Student: The target is a RelE/ParE family toxin from a type II toxin-antitoxin system in Planctomycetia.

Target sequence: MFEYEWLEPILDKLTRIYVSLDVPSRDRMAGAVEGFNARLASEPLDVGESRVGGYRVAFVSVLMITFHVNLTTRRVRVTDVIRFGR

Starting nanobody, numbered sequentially: QVQLVESGGGLVQAGGSLRLSCAASGATSDILVMTWFRQAPGKEREFVAAVEILVGKQTYLPSVKGRFTISRDNAKNTVYLQMSSLKPEDTAVYYCGGSTRYPARDEEDYDYWGQGTQVTVSS

A model of the two together, with the target as the first chain:
């Protein structure tokens, strides 16, 4: 299993996106993020598409999430999140 | 409006365990952080643990780290504090709090509070 972490400034960005949504959309995004985190913990290399340097990008609900997978330490760090969809 | 109700407090011997529960009702999608604070007689209210709701990020008072675990039920409006290896100095009224903002670190950052549950640890 991998240990995953949302860096604090990124979690701040996530909460700002969350509160910008109406209640049904908040519920859907929260569920999607929960599922994304579970996949990061189990098989992060199957999530999203690879980029250089061990980075990957995934589209989750209205979010585009950038994360780094360190295979040596078995750690995943979420390094960016932006609102991608409307 | 959000209401928080604590339960699970009681009397326990040193080295024992207790699990506190905090049930939230109302507009729970507005809450971003849930916390436990405690207050011993004659002392100020002290942060114990917090969990951020979206990704489950946990923070702990250093003196309880490794002994206490904050958690949230995935389907719910309920936050738990599993307390293990209890010591007499853990004796306090434990309060559940909720904040509509992140980060939320100080007592003043929390918008909702429960009425508290007593934990007494005898030697």
């Amino acid at each position: 299993m991998f240990e995953y972490e949302w860096l604090e400034p990124i979690l701040d960005k996530l909460t700002r996106i969350y509160v910008s949504l109406d209640v049904p959309s908040r519920d859907r995004m929260a569920g999607a993020v929960e599922g994304f985190n579970a996949r990061l913990a189990s098989e992060p290399l199957d999530v999203g598409e690879s980029r250089v340097g061990g980075y990957r990008v995934a589209f989750v609900s209205v979010l585009m999430i950038t994360f780094h997978v360190n295979l040596t330490t078995r750690r995943v760090r979420v390094t960016d999140v932006i609102r991608f969809g409307r | 409006q959000v209401q928080l109700v604590e339960s699970g407090g009681g009397l326990v011997q040193a080295g024992g365990s207790l699990r506190l529960s905090c049930a939230a009702s109302g507009a729970t999608s507005d809450i971003l952080v849930m916390t436990w604070f405690r207050q011993a007689p004659g002392k100020e209210r002290e942060f114990v643990a917090a969990v951020e709701i979206l990704v489950g990020k946990q923070t702990y008072l250093p003196s309880v780290k490794g002994r206490f675990t904050i958690s949230r039920d995935n389907a719910k409006n309920t936050v738990y504090l599993q307390m293990s290896s209890l010591k007499p100095e853990d004796t306090a009224v434990y309060y559940c709090g909720g904040s509509t903002r992140y980060p939320a670190r100080d007592e003043e950052d929390y918008d909702y509070w429960g009425q508290g549950t007593q934990v007494t640890v005898s030697s």

Tutor: The structures here are modelled, and every effect on binding is a prediction drawn from them rather than a measurement.

Student: The first trial is I53M, in the binder's CDR2, where I53 makes no lasting contact with the target. What happens?

Tutor: The modelled interaction gets stronger, so I53M enters the baseline. M53 has no lasting target contact either, and the binder's Y102 stops packing against target E8. The contacts don't explain the gain.

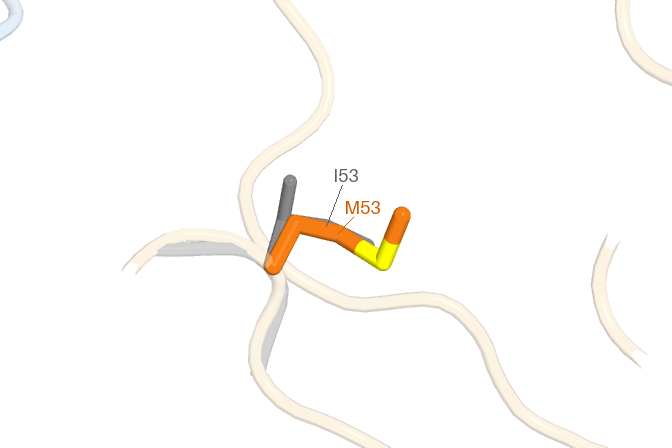
I53M, with no target residue near enough to draw; close-ups show old side chains in gray, new ones in orange and target residues in blue. In every panel, a dashed line is a polar contact in that particular model; the text counts only contacts that most of the models share.

Student: Next come E52L and Y102E together. In CDR2, E52 rests against target L11. In CDR3, Y102 hydrogen-bonds to target E8 and lies against L11, D12 and T15.

Tutor: The pair underperforms badly in silico, and the baseline stays. No reliable binding arrangement emerges. A glutamate facing the target's acidic E8 and D12 would plausibly be repelled, though E52L may share the blame.

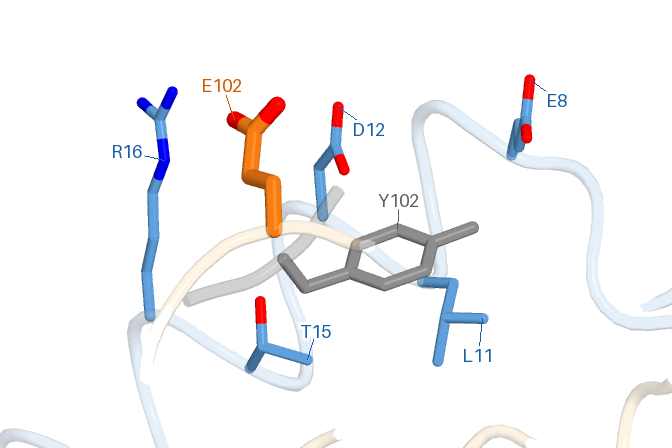
Y102E, with the variant overlaid on the earlier design's pose, beside target E8, L11, D12, T15 and R16.

Student: What about Y102R alone, replacing that same tyrosine beside target E8, L11, D12 and T15?

Tutor: It outperforms the baseline in silico and is carried forward. R102 forms salt bridges with target E8 and D12 while still lying against L11 and T15. Arginine probably fits because its long stem preserves packing and its positive tip complements the acids.

Elsewhere, binder V55 gains a backbone hydrogen bond to target Y4, binder K57 trades target L11 for a salt bridge with E8, and binder L32 leaves target V19.

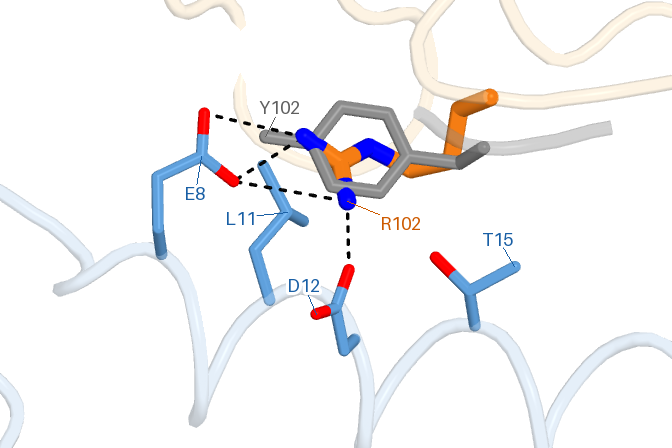
Y102R beside target E8, L11, D12 and T15.

Student: In CDR2, L54 nestles against L14, T15 and Y18 on a target helix. How does L54M fare?

Tutor: The modelled interaction gets much weaker, so leucine stays. M54 still reaches target L14 and Y18 but misses T15, and binder E52 loses target L11. Both side chains are hydrophobic, which suggests that leucine's branched shape matters too.

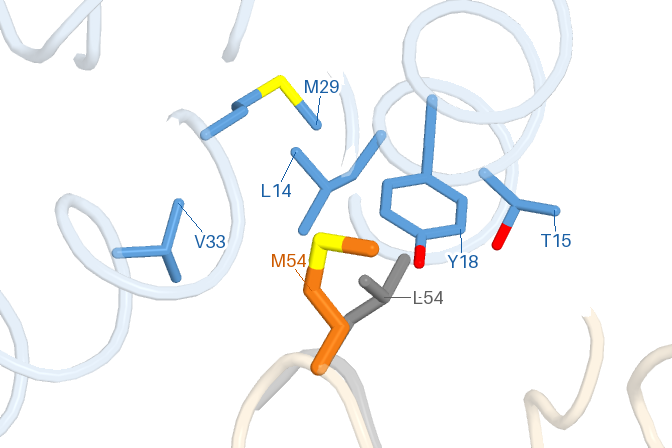
L54M among target L14, T15, Y18, M29 and V33.

Student: And L54G, at that same contact with target L14, T15 and Y18?

Tutor: That falls far below the baseline in silico, with no trustworthy placement of the binder. Glycine has no side chain to cover this patch, and it may also loosen the loop.

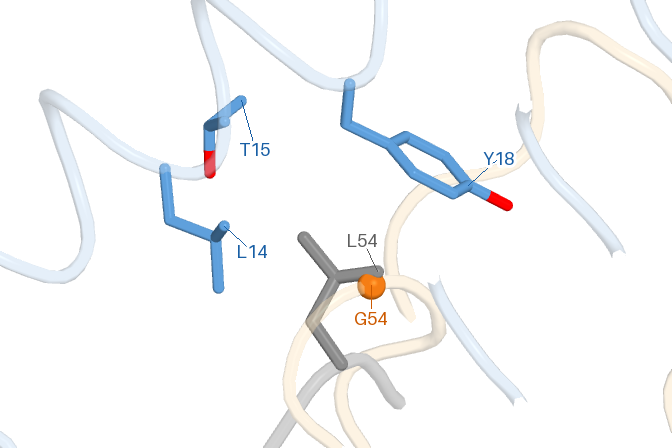
L54G beside target L14, T15 and Y18.

Student: The next trial combines D30G and R102E. In CDR1, D30 forms a salt bridge with target R26, while R102 pairs with target E8 and D12 and touches L11 and T15.

Tutor: Together they make the modelled interaction far weaker, and neither is kept. The complex has no dependable predicted arrangement. Reversing the charge beside two target acids is a likely cause, but this trial can't separate that from the effect of D30G.

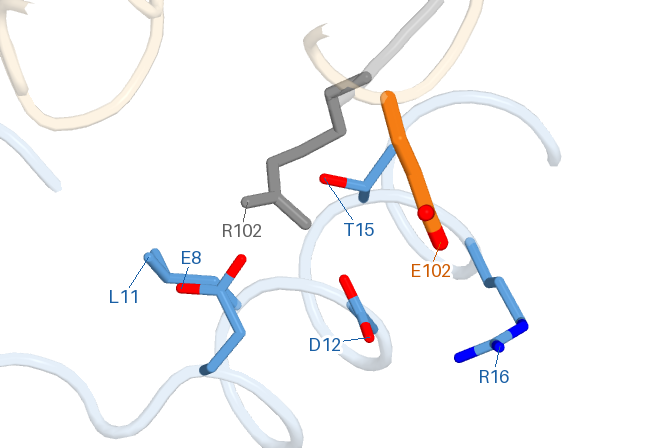
R102E near target E8, L11, D12, T15 and R16.

Student: Also in CDR1, L32 leans on target Y18. What does L32R do?

Tutor: It underperforms by a wide margin in silico, leaving the binder's position uncertain. A long, charged side chain is probably a poor substitute for a compact hydrophobic one against that ring.

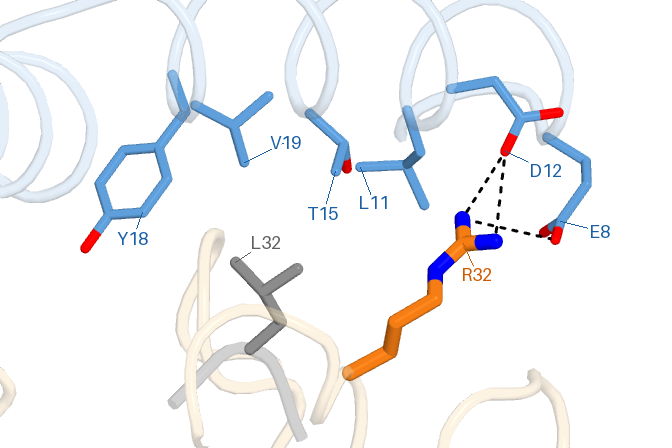
L32R with target E8, L11, D12, T15, Y18 and V19.

Student: Suppose the leucine against target Y18 changes through L32Q instead?

Tutor: The modelled interaction again gets much weaker, and L32 remains. Q32 touches target T15 in place of Y18, while binder E52 loses target L11 and binder L54 loses T15. Leucine seems to help seat the neighbouring CDR2 loop in a way the polar amide doesn't.

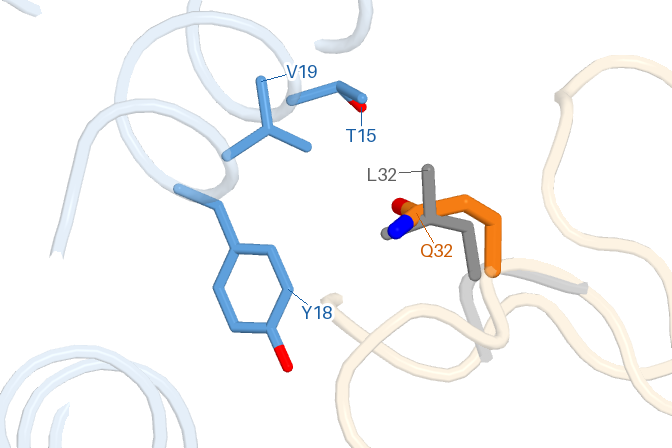
L32Q beside target T15, Y18 and V19.

Student: Now L54R comes with V55I. L54 covers target L14, T15 and Y18. V55 sits against target W6 and L11, with its backbone hydrogen-bonded to Y4.

Tutor: This pair heavily underperforms the baseline in silico, and no convincing complex is predicted. Arginine would push a charge into a largely hydrophobic patch, which could be enough. What isoleucine would do alone remains unknown.

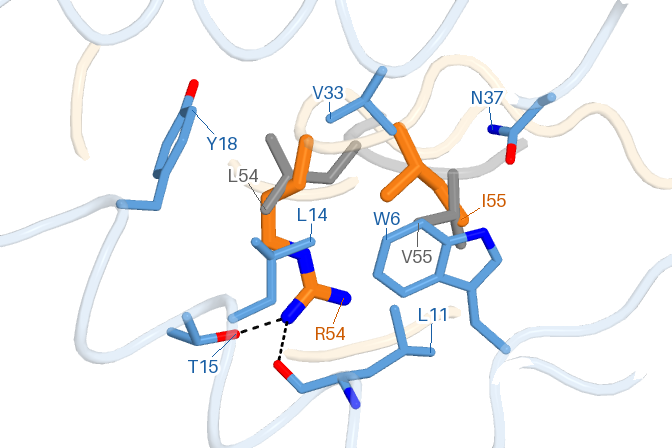
V55I and L54R among target W6, L11, L14, T15, Y18, V33 and N37.

Student: How about L54K by itself, again replacing the leucine on target L14, T15 and Y18?

Tutor: The modelled interaction weakens sharply, and the binder finds no well-defined position. Lysine has a greasy stem, but it is unbranched and ends in a charge that is probably costly to bury here.

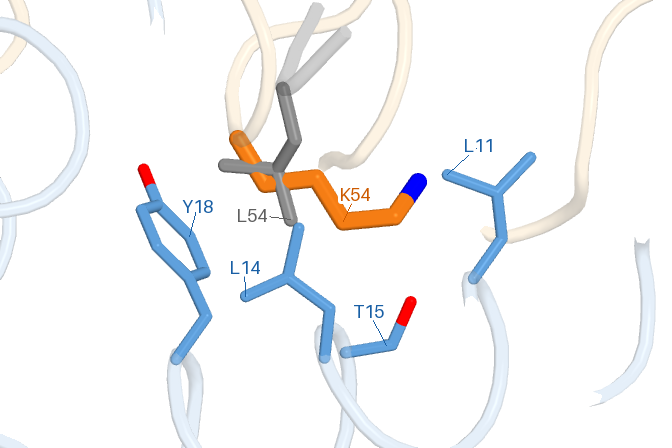
L54K beside target L11, L14, T15 and Y18.

Student: L54Q puts an uncharged side chain on those same target residues. What is the result?

Tutor: It too underperforms severely in silico, without a credible docking arrangement, so the baseline keeps L54. Charge can't be the whole problem. Taken with methionine and glycine, this suggests the patch needs both leucine's hydrophobicity and its shape.

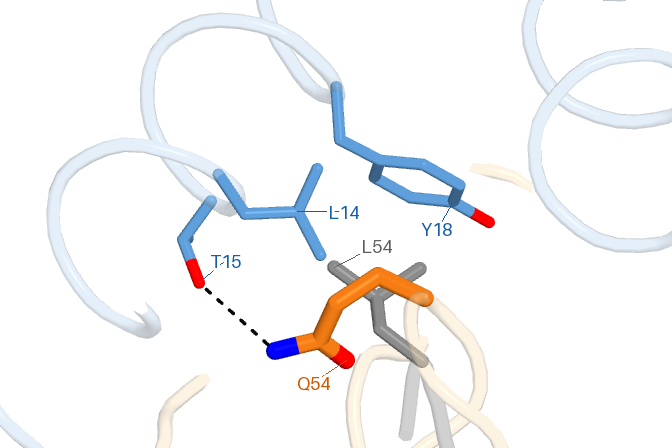
L54Q beside target L14, T15 and Y18.

Student: Next is V55T, changing the valine that contacts target W6 and L11 and bonds through its backbone to Y4.

Tutor: The modelled interaction becomes far weaker, so valine stays. T55 retains the Y4 bond and the W6 contact but loses target L11, and binder L54 comes away from target T15. Threonine is nearly valine's shape, so the likely trouble is swapping a methyl for a hydroxyl in hydrophobic surroundings.

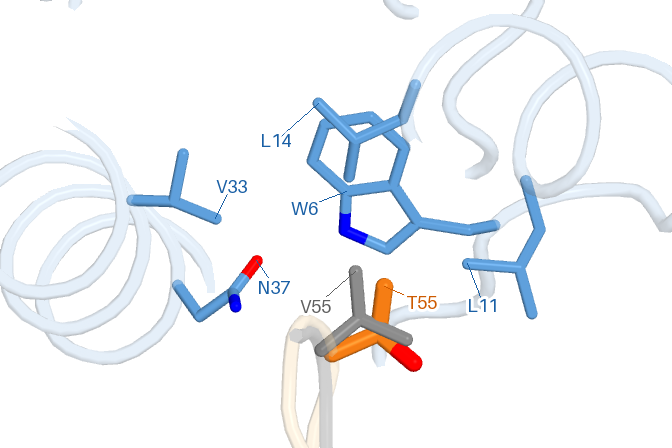
V55T among target W6, L11, L14, V33 and N37.

Student: What about D30K, which reverses the charge of the binder residue paired with target R26?

Tutor: In silico it performs about the same, and the baseline is unchanged. The salt bridge disappears and K30 only grazes R26. That bridge apparently contributes little, perhaps because water competes well for both charges.

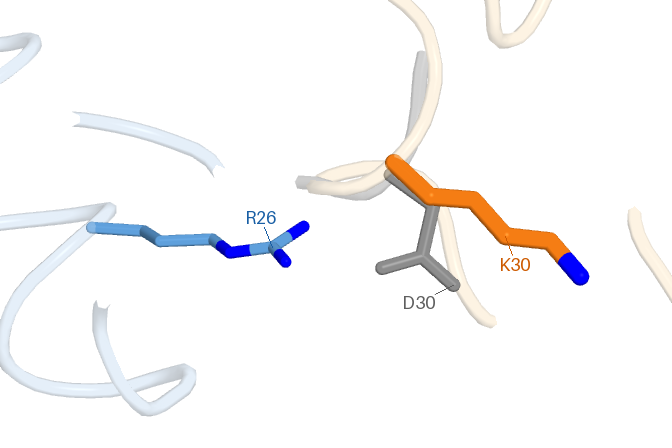
D30K beside target R26.

Student: Then D30S and K57H arrive together. D30 has its salt bridge to target R26, and K57, in CDR2, has one to target E8.

Tutor: The modelled interaction gets stronger, and both changes join the baseline. S30 just brushes R26. H57 gives up the E8 bridge, lies along target Y4, E5 and W6, and hydrogen-bonds to the backbone of W6. A flat ring with polar nitrogens plausibly suits that strand, though the gain belongs to the pair, since neither change is tested alone.

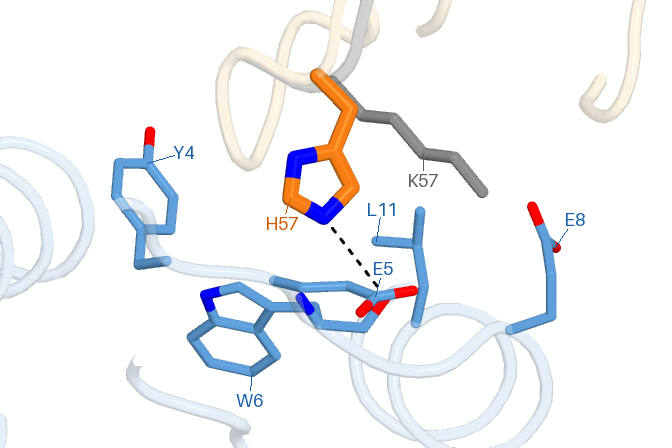
K57H with target Y4, E5, W6, E8 and L11.

Student: How do L54Y and V55F do together? They replace the leucine on target L14, T15 and Y18, and the valine that meets W6, L11 and Y4.

Tutor: They underperform greatly in silico and are dropped. The binder shifts: Y54 retains only target Y18, while F55 moves onto L14, T15, Y18 and M29. Binder H57 gains target L11, and binder K65 forms a salt bridge with target E3.

However, binder S29 loses its hydrogen bond to target Y18, framework residue N74 loses its bond to target E34, and binder E52 leaves target L11. The two rings together are probably too bulky for the original fit.

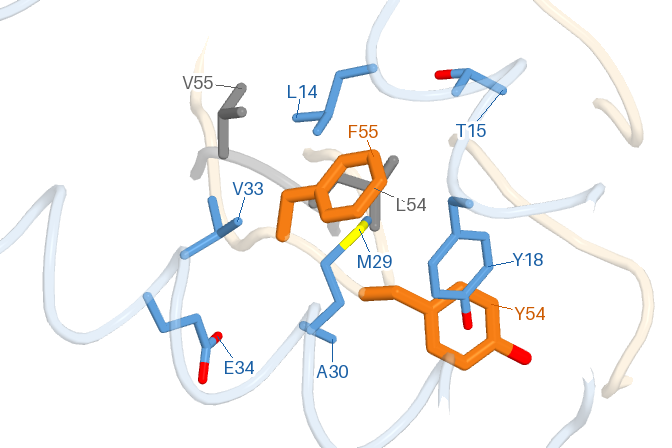
V55F and L54Y among target L14, T15, Y18, M29, A30, V33 and E34.

Student: G56, in CDR2, makes only glancing contact with target Y4. What comes of G56F?

Tutor: A much weaker modelled interaction, so glycine stays. F56 finds no lasting partner, and binder E52, L54 and V55 lose their links to target L11, T15 and Y4, respectively. Glycine may permit a backbone turn that positions its neighbours, or the ring may simply lack room.

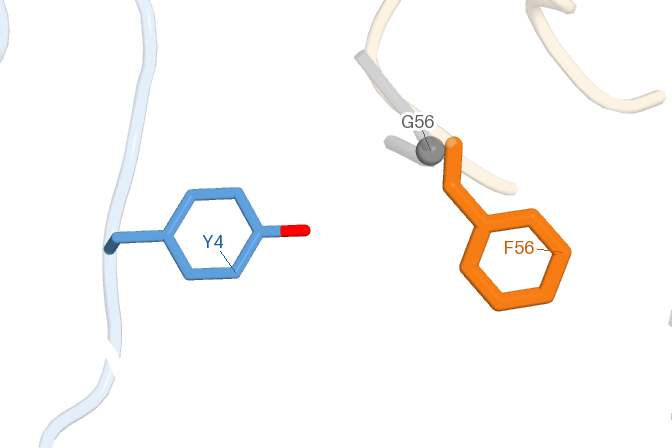
G56F near target Y4.

Student: In CDR1, S29 hydrogen-bonds through its backbone to target Y18. How does S29G turn out?

Tutor: It underperforms in silico and isn't kept. G29 makes the same backbone bond, so the contacts don't account for the decline. Added loop flexibility is one possibility.

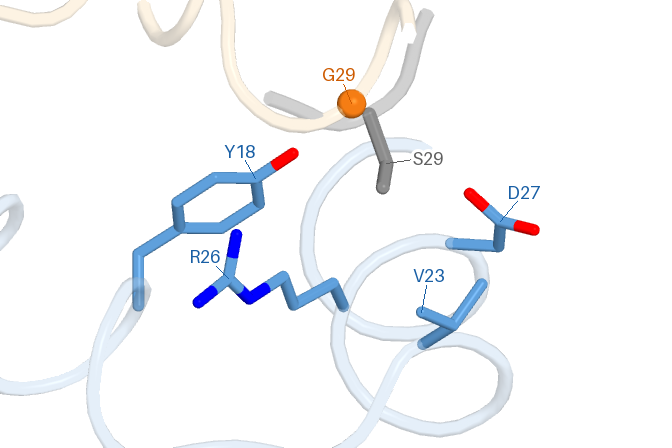
S29G with target Y18, V23, R26 and D27.

Student: And H57I? The histidine runs along target Y4, E5 and W6, bonding to the W6 backbone.

Tutor: The modelled interaction gets weaker, and the baseline holds. I57 only skims target W6 and L11. Binder V55 also loses its bond to target Y4, and binder R102 loses target T15. Isoleucine's side chain can't form hydrogen bonds, which supports the idea that this site rewards histidine's polar ring.

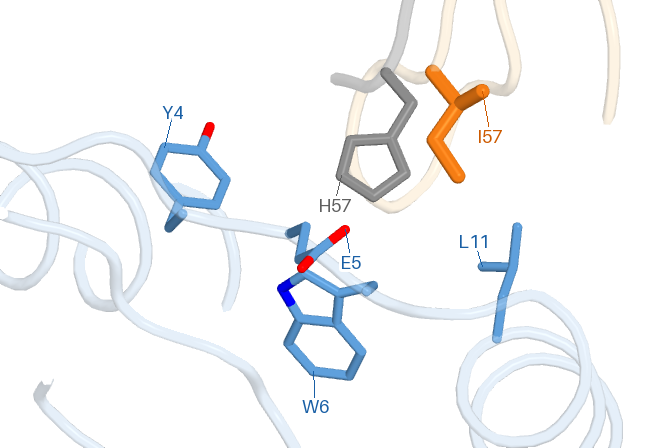
H57I beside target Y4, E5, W6 and L11.

Student: What happens with L32F, changing the leucine that rests on target Y18?

Tutor: It drops far below the baseline in silico. F32 reaches target T15 and V19 as well as Y18, but binder S29 and N74 lose their hydrogen bonds to target Y18 and E34, and binder R102 loses target T15. The larger ring probably gains its own contacts by nudging the rest of the binder out of place.

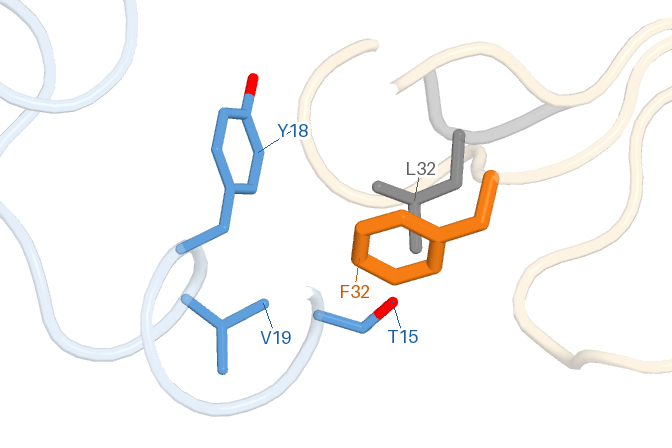
L32F beside target T15, Y18 and V19.

Student: Which design is best overall?

Tutor: The one carrying D30S, I53M, K57H and Y102R. It far outperforms the starting nanobody in silico, and its interface is predicted with confidence.

Final sequence: QVQLVESGGGLVQAGGSLRLSCAASGATSSILVMTWFRQAPGKEREFVAAVEMLVGHQTYLPSVKGRFTISRDNAKNTVYLQMSSLKPEDTAVYYCGGSTRRPARDEEDYDYWGQGTQVTVSS

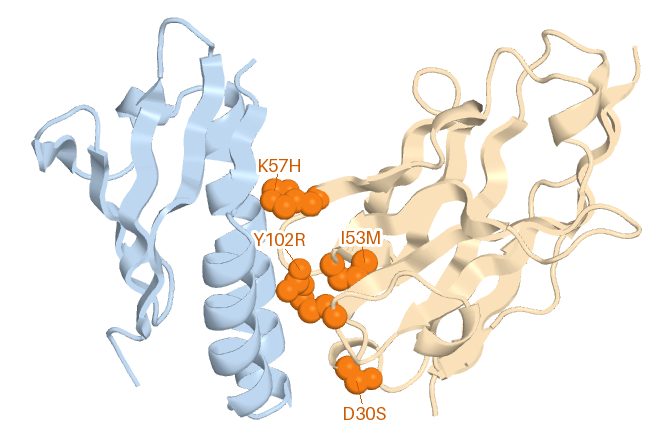
The whole final complex, with the target in pale blue, the binder in pale orange and side chains that differ from the start as orange spheres.

Student: So what does this target want from a binder?

Tutor: The predictions favor a closely fitted hydrophobic centre: binder L54 on target L14, T15 and Y18, binder V55 on target W6 and L11, and binder L32 on target Y18. Around it, they favor arginine at binder position 102 facing target E8 and D12, and histidine at 57 along the target's Y4 to W6 strand.

They also favor keeping the binder's G56 and S29, and M53 helps for reasons the contacts don't reveal. Binder E52 on target L11 and binder N74 on target E34 complete the interface, though neither is tested alone. Binder position 30 appears tolerant and needs no salt bridge.

The predictions argue against polar or charged side chains in the hydrophobic centre, bulky rings there or at 56, and probably an acid at 102. At binder position 54, even another hydrophobic residue falls short, so the predictions favor matching the shape of this surface as closely as its chemistry.